# Fitting a minibinder to a streptococcal DUF1722 protein

The surface this binder covers is almost entirely helical, with tyrosines, leucines, a methionine and a histidine set among charged side chains. It belongs to a DUF1722 domain-containing protein from Streptococcus, and the sequence shown may be a single domain. The binder has 65 residues and three helices.

Target sequence: MTKEAELLWAKHKYLVLSKSQKIYLDIRQTLKSPNCTVLDVQSLIDQAVLLEESPSQVTNAYMHIWGYFKNKAERQEKEEFLTLLEKYRKTGYQRRKLLAFLKQLLAKYPNSYLQNSSIFEEE

Starting binder: QPTAERREDEEGLDRFIPRLNAAVKAGGRTEAEVYRELLREFRAAGVSASALENLEALERIIVRQ

A model of the two together, with the target as the first chain:
């Protein structure tokens, strides 16, 4: 029961965080209950996915993802990430370019947890 | 599957960002002011060096420029 819900959560947690930190925290709390079902978690994920893009929430999610690379990345890769993220946060533009850069990092520095994450399936 | 270090890093962000956003929404201080106050608090609380590095990277996005 909770194993299946935990796997569903692991797949979608960064996508959810990019939409709503409130729903992100609600799901984490829901998963603490021994009575948690996959349907409970799926329902909350569906609610988050419907939300309008928020540059501040996307910034938060991408900072979480950056953490997987920070100890491996070259100095210039860190500078590029922060430059792209700063521009996106200020303007709301070019999220696709920033996501493409994160995909390049994941290809260079593979991580199975991130490779399974639905946030990389966007656009 | 995430390591203990990864979980500590994410916990740091999960504690920091909501407090930053809530304090900015409450008004009376700029985002840069709230960021600096919270970072000082997290350093004093003994948050791991790895988690602090993540929080310090936010300076460029929030304070710089």
């Amino acid at each position: 029961m909770t194993k299946e819900a935990e796997l569903l959560w692991a797949k979608h947690k960064y996508l959810v965080l990019s939409k709503s930190q409130k729903i992100y925290l609600d799901i984490r709390q829901t998963l603490k209950s021994p009575n948690c079902t996959v349907l409970d978690v799926q329902s909350l994920i569906d609610q988050a996915v419907l939300l309008e893009e928020s540059p501040s929430q996307v910034t938060n999610a991408y900072m979480h993802i950056w953490g997987y690379f920070k100890n491996k990345a070259e100095r210039q890769e860190k500078e590029e990430f922060l430059t792209l993220l700063e521009k996106y946060r200020k303007t709301g533009y070019q999220r696709r370019k920033l996501l493409a850069f994160l995909k390049q990092l994941l290809a260079k520095y593979p991580n199975s947890y991130l490779q399974n994450s639905s946030i990389f399936e966007e656009e | 599957q995430p390591t203990a270090e990864r979980r500590e890093d994410e916990e740091g962000l999960d504690r920091f960002i909501p407090r930053l956003n809530a304090a900015v929404k409450a008004g009376g201080r700029t985002e840069a002011e709230v960021y600096r106050e919270l970072l000082r608090e997290f350093r004093a609380a003994g948050v791991s060096a790895s988690a602090l590095e993540n929080l310090e990277a936010l300076e460029r996005i929030i304070v710089r420029q």

All structures and changes in binding described here come from computation, with no laboratory measurement behind them. Each variant makes one or more swaps in the parent, meaning the best binder so far, and is compared with it.

## Variant 1

Problem: How does the starting binder respond to E10L and D14E in helix 1, together with E53M in helix 3?

Solution: Predicted binding is greatly reduced, and the variant cannot be placed reliably. In the parent, E10 pairs with target K13 and hydrogen-bonds to target Y14, D14 engages target Y24, R28 and H64, and E53 pairs with target K70. Removing two charges and lengthening a third side chain probably disrupts this network.

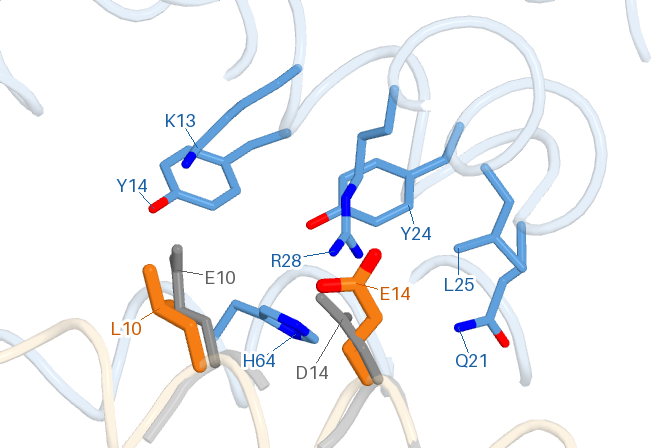
E10L and D14E overlaid on the parent's pose, with old side chains gray, new ones orange and target residues, including K13, Y14, Y24, R28 and H64, blue. These views use one predicted model apiece and draw its polar contacts as dashes; the description keeps to bonds found in a majority of the models.

## Variant 2

Problem: What follows from Q1E at the N-terminus, E10R in helix 1 and N54G in helix 3?

Solution: A large predicted loss follows, with the binding position uncertain. The parent's Q1 rests on target Y113, and its N54 hydrogen-bonds to target K70. Arginine at binder position 10 may repel target K13, and glycine may loosen helix 3, but these effects cannot be separated.

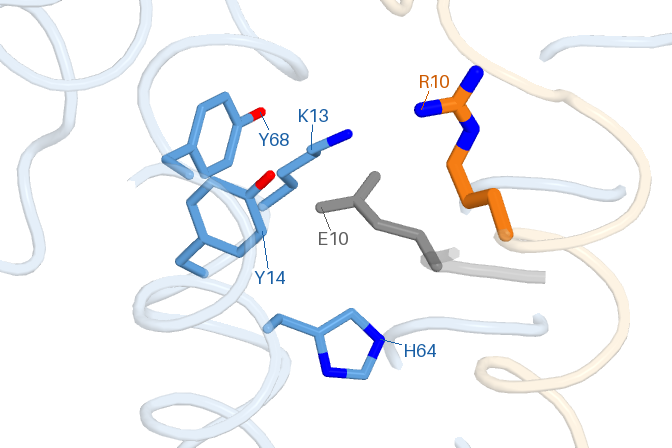
E10R overlaid on the parent's pose, near target K13, Y14, H64 and Y68.

## Variant 3

Problem: What does R6Q, a shorter, neutral side chain in helix 1, do?

Solution: It is predicted to improve binding, and the variant becomes the parent. Binder R6 lies against target G67 and Y68, and glutamine keeps the tyrosine contact. Binder E5 gains a hydrogen bond to target N71, and binder E53 a salt bridge to target K78. The smaller residue may let the surfaces settle closer.

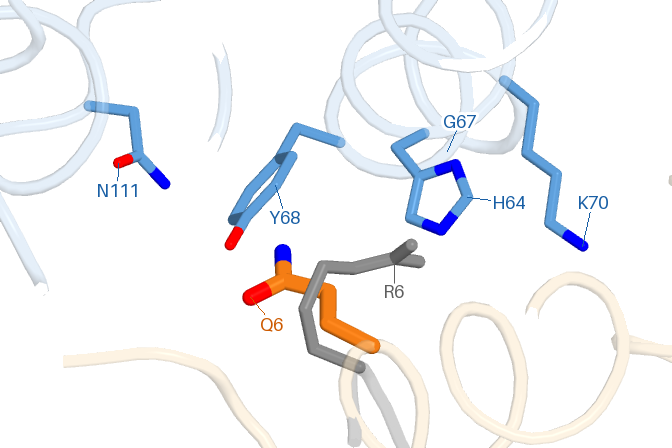
R6Q beside target H64, G67, Y68 and K70.

## Variant 4

Problem: I61L moves a side-chain branch in helix 3. How does it fare?

Solution: The modelled interface deteriorates sharply. Isoleucine sits against target L85 and R89, whereas leucine meets target L82 instead. A new hydrogen bond from binder Q65 to target K90 does not compensate. Since the two side chains are equal in size, shape probably matters here.

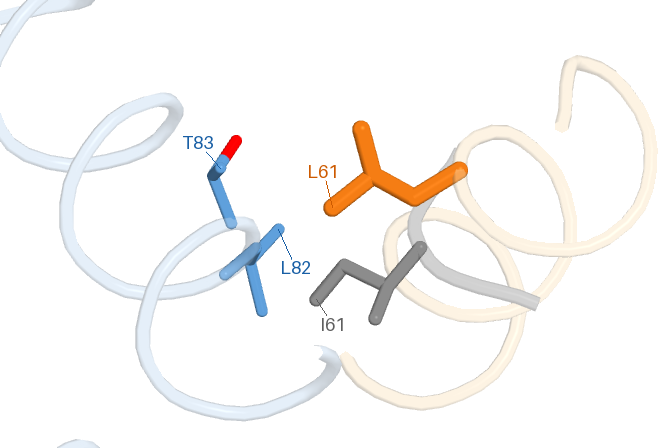
I61L near target L82 and T83, with the parent overlaid on the new pose.

## Variant 5

Problem: What is the effect of D9L in helix 1, R60Q in helix 3 and Q65E at the C-terminus?

Solution: Predicted affinity decreases steeply. Binder L9 still touches target K70 but cannot form aspartate's salt bridge. Binder S50 and N54 lose their hydrogen bonds to that lysine, although binder E5 now pairs with it. R60Q gives up salt bridges to target E79 and E86, and binder E65 finds no lasting partner. Lost charge pairing at both sites is a plausible cause.

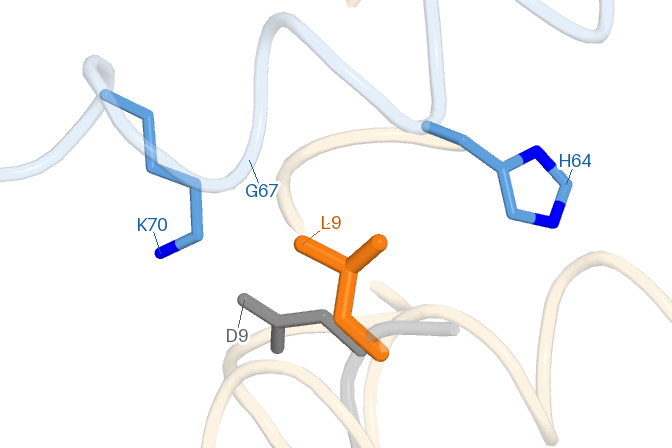
D9L beside target H64, G67 and K70.

## Variant 6

Problem: Helix 1 takes Q6N and L13E, and helix 3 takes I62T. What happens?

Solution: The predicted loss is large, and no dependable arrangement emerges. In the parent, Q6 touches target Y68, I62 grazes target R89, and L13 covers target M63 and H64. Burying a charge in place of that leucine is probably costly, though the other swaps may contribute.

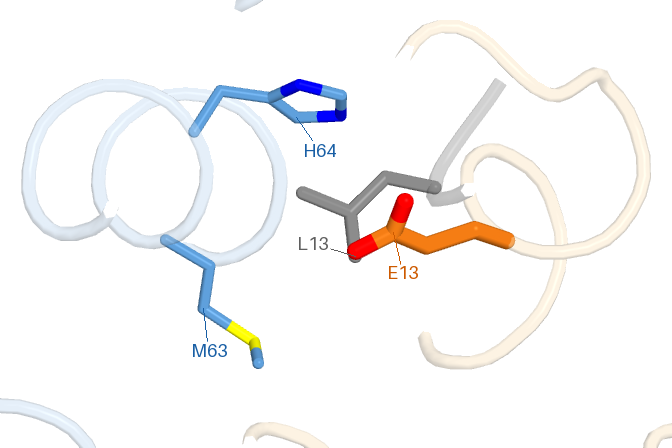
L13E with target M63 and H64.

## Variant 7

Problem: How does R60I alone, in helix 3, compare with the parent?

Solution: Predicted binding is reduced. Isoleucine keeps the contact with target L82 but loses arginine's salt bridges to target E79 and E86 and its hydrogen bond to target T83. Binder E53 also parts from target K78. Hydrophobic contact alone seems insufficient beside this acidic patch.

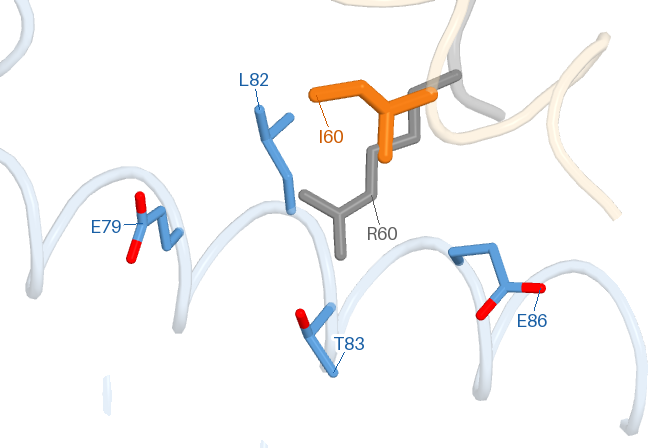
R60I among target E79, L82, T83 and E86.

## Variant 8

Problem: What does Q65L do at the binder's C-terminus?

Solution: Predicted binding is essentially unchanged, so the parent stays. Glutamine only brushes target R89 and K90, and leucine makes no consistent contact, suggesting that this position contributes little.

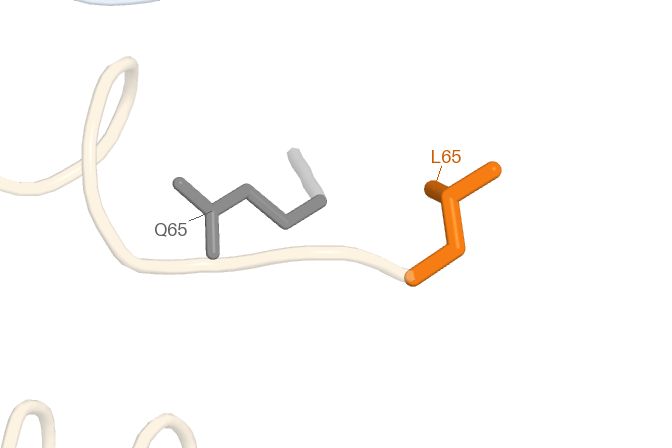
Q65L with the parent overlaid on the new pose and no target residue near enough to draw.

## Variant 9

Problem: What results from D14Q in helix 1 with L58E and I62T in helix 3?

Solution: The combination is predicted to impair binding severely, leaving the binder's placement unresolved. D14Q removes the charge that pairs with target R28, L58E puts an acid where leucine meets target M63, and I62T alters a marginal contact with target R89. The first two look chemically more disruptive, but neither is tested alone.

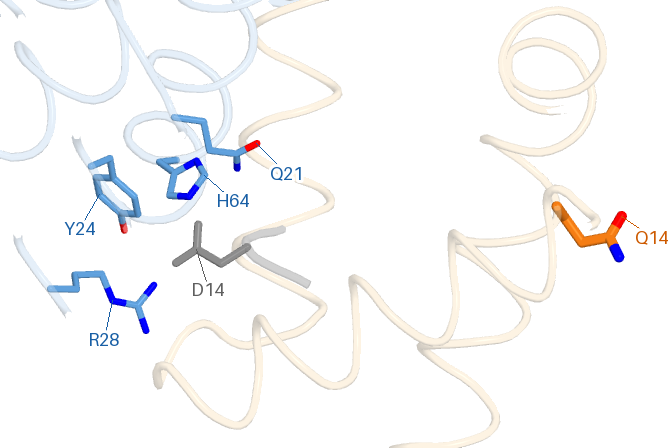
D14Q overlaid on the parent's pose, near target Q21, Y24, R28 and H64.

## Variant 10

Problem: How does P18L in helix 1 affect the design?

Solution: Predicted affinity increases, and the swap is carried forward. Proline touches target Q21, while leucine reaches target L25 as well. Binder D14 also gains a backbone hydrogen bond with target Q21. The added hydrophobic contact probably helps, and replacing proline may make the helix more regular.

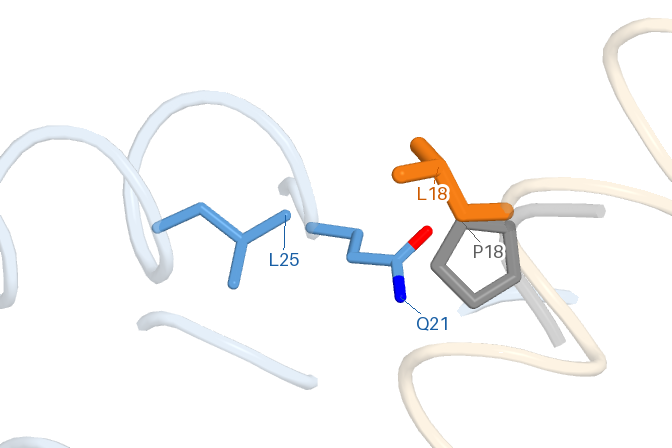
P18L beside target Q21 and L25.

## Variant 11

Problem: R15A, Y35F and N54T fall in helices 1, 2 and 3, respectively. What is their joint effect?

Solution: The modelled interface improves, and all three enter the parent. Binder positions 15 and 35 have no persistent target contact before or after. Binder N54 hydrogen-bonds to target K70, whereas threonine only skims target M63 and K70.

Elsewhere, binder Q6 gains a hydrogen bond to the backbone of target Y68, and binder I61 reaches target L82. Salt bridges from binder E11 to target R28 and binder R64 to target E86 disappear. These mixed changes do not clearly explain the result, and no single swap can take the credit.

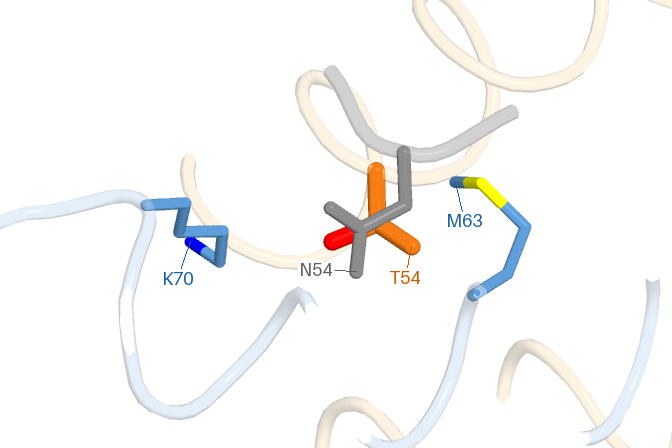
N54T near target M63 and K70.

## Variant 12

Problem: I61V trims one carbon from a helix 3 side chain. What is the outcome?

Solution: Predicted affinity holds about level, and the parent keeps isoleucine. Valine retains target L85 and R89 but lets go of target L82 and E86, while binder A57 takes up target L82. Valine and isoleucine both branch at the beta carbon, which may explain why they suit this site better than leucine.

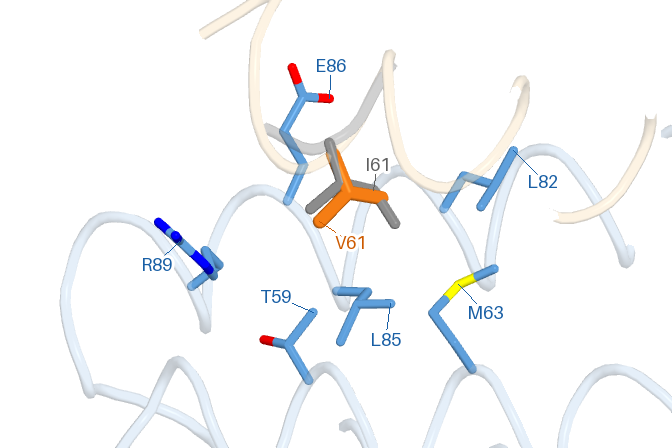
I61V with target L82, L85, E86 and R89.

## Variant 13

Problem: What happens with L13R in helix 1?

Solution: Predicted binding is strongly reduced. Arginine touches and hydrogen-bonds to target H64 but loses leucine's contact with target M63. Binder Q6 loses contacts with target H64 and G67, and binder E5 its bond to target N71. The site appears to prefer a nonpolar residue, consistent with the variant containing L13E.

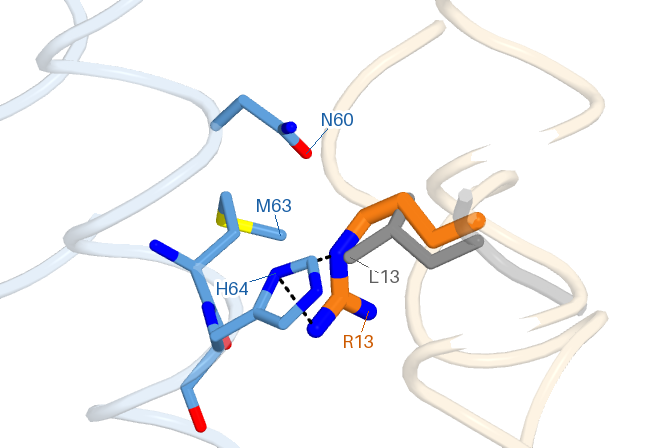
L13R beside target N60, M63 and H64.

## Variant 14

Problem: How do P2I in the N-terminal loop, E11W in helix 1 and R60E in helix 3 fare together?

Solution: They bring a large predicted loss, with no trustworthy model of the complex. The parent's P2 rests on target Y113, and its E11 lies at the edge of target R28. R60E turns a salt bridge with target E79 into a likely repulsion, though its share of the loss is unknown.

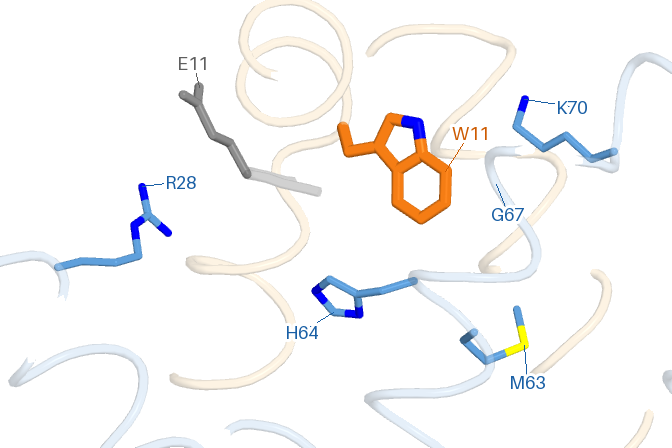
E11W overlaid on the parent's pose, with target R28, M63, H64, G67 and K70.

## Variant 15

Problem: S50D adds a negative charge to helix 3. What follows?

Solution: Predicted affinity decreases. Aspartate keeps the backbone hydrogen bond with target K70 but trades serine's other bond to that lysine for one to target N71. Binder E5 loses target N71, and binder Q6 its bond to the backbone of target Y68. These losses may outweigh new contacts from binder A57 and R60 to target L82, T83 and E86.

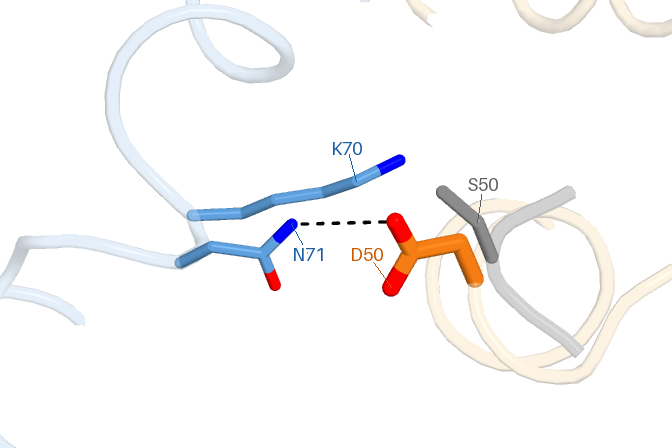
S50D beside target K70 and N71.

## Variant 16

Problem: What does R64K change in the C-terminal loop?

Solution: There is no clear predicted gain or loss, and the parent is retained. Arginine makes only glancing contact with target E86, and lysine has no stable partner, so little seems to be at stake.

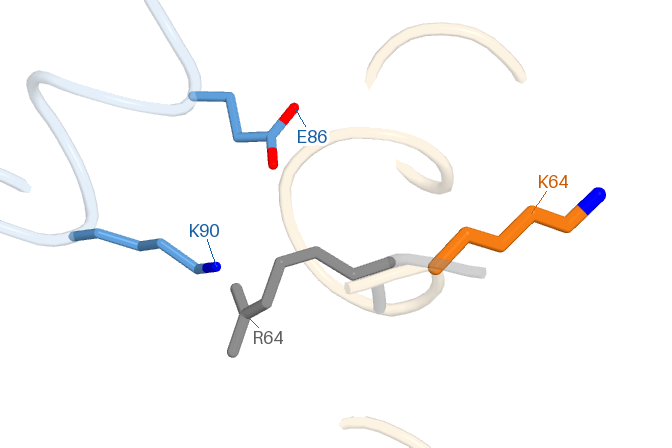
R64K near target E86 and K90.

## Variant 17

Problem: How does the design respond to Q6L in helix 1?

Solution: The swap is predicted to impair binding. Leucine still lies against target G67 and Y68 but cannot make glutamine's hydrogen bonds to the backbone of target H64 and Y68. Binder E5 also loses its bond to target N71. The amide probably supplies an anchor that packing cannot replace.

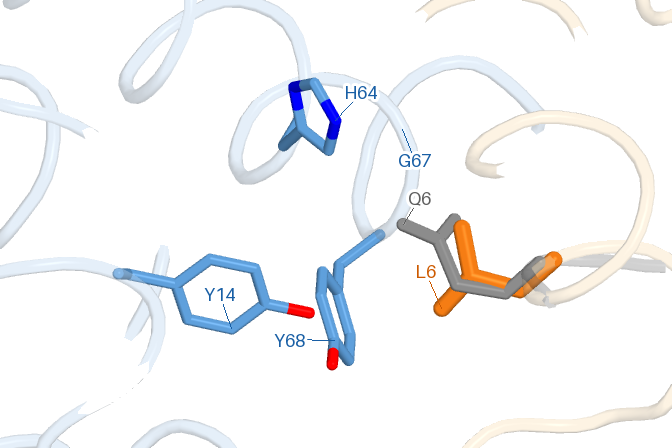
Q6L among target Y14, H64, G67 and Y68.

## Variant 18

Problem: What is the effect of P2E in the N-terminal loop?

Solution: The modelled interface deteriorates. Glutamate keeps the contact with target Y113 and adds a salt bridge to target K13, while binder A57 meets target L82. However, binder E5 and Q6 lose their hydrogen bonds to target N71 and Y68, respectively. Proline's rigidity may help position the start of helix 1.

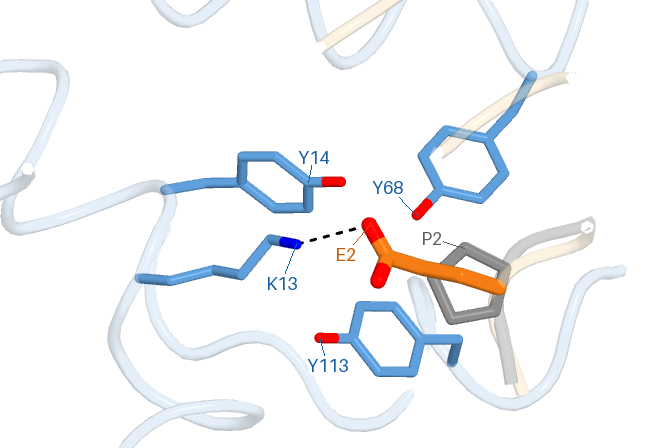
P2E near target K13, Y14, Y68 and Y113.

## What this target wants from a binder

The best design is variant 11, carrying R6Q, R15A, P18L, Y35F and N54T. Its predicted binding is greatly improved over the start, and its interface is modelled with confidence.

Final binder: QPTAEQREDEEGLDAFILRLNAAVKAGGRTEAEVFRELLREFRAAGVSASALETLEALERIIVRQ

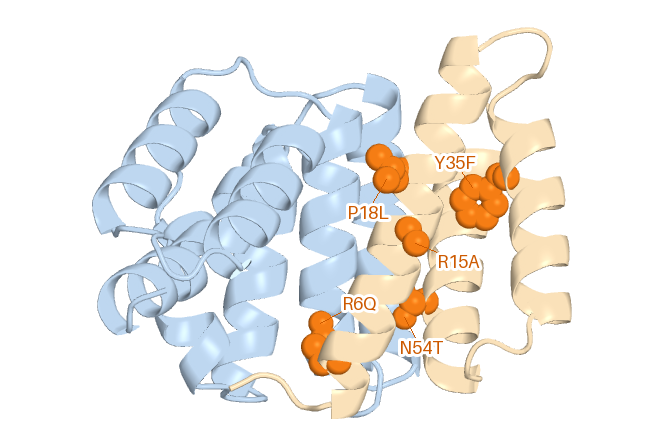
The final complex, with the target pale blue, the binder pale orange and side chains that differ from the start as orange spheres.

The predictions favor nonpolar side chains on the target's hydrophobic patches: binder L13 and L58 against target M63, binder L18 against target L25, and isoleucine or valine at binder position 61 against target L85 and R89.

Around these, they favor specific polar partners. Binder Q6 bonds to the target backbone, binder S50 to target K70, and binder R60 to target E79. The binder's acids D9, E10, D14 and E53 meet target K70, K13, R28 and K70/K78, respectively, although these acids and binder L58 are changed only alongside other swaps.

The predictions argue against charge at binder position 13, leucine at 6 or 61, aspartate at 50, and giving up proline at 2 or arginine at 60. Binder positions 64 and 65 tolerate the single swaps tried. A new salt bridge or hydrogen bond need not bring a predicted gain when existing contacts are lost with it.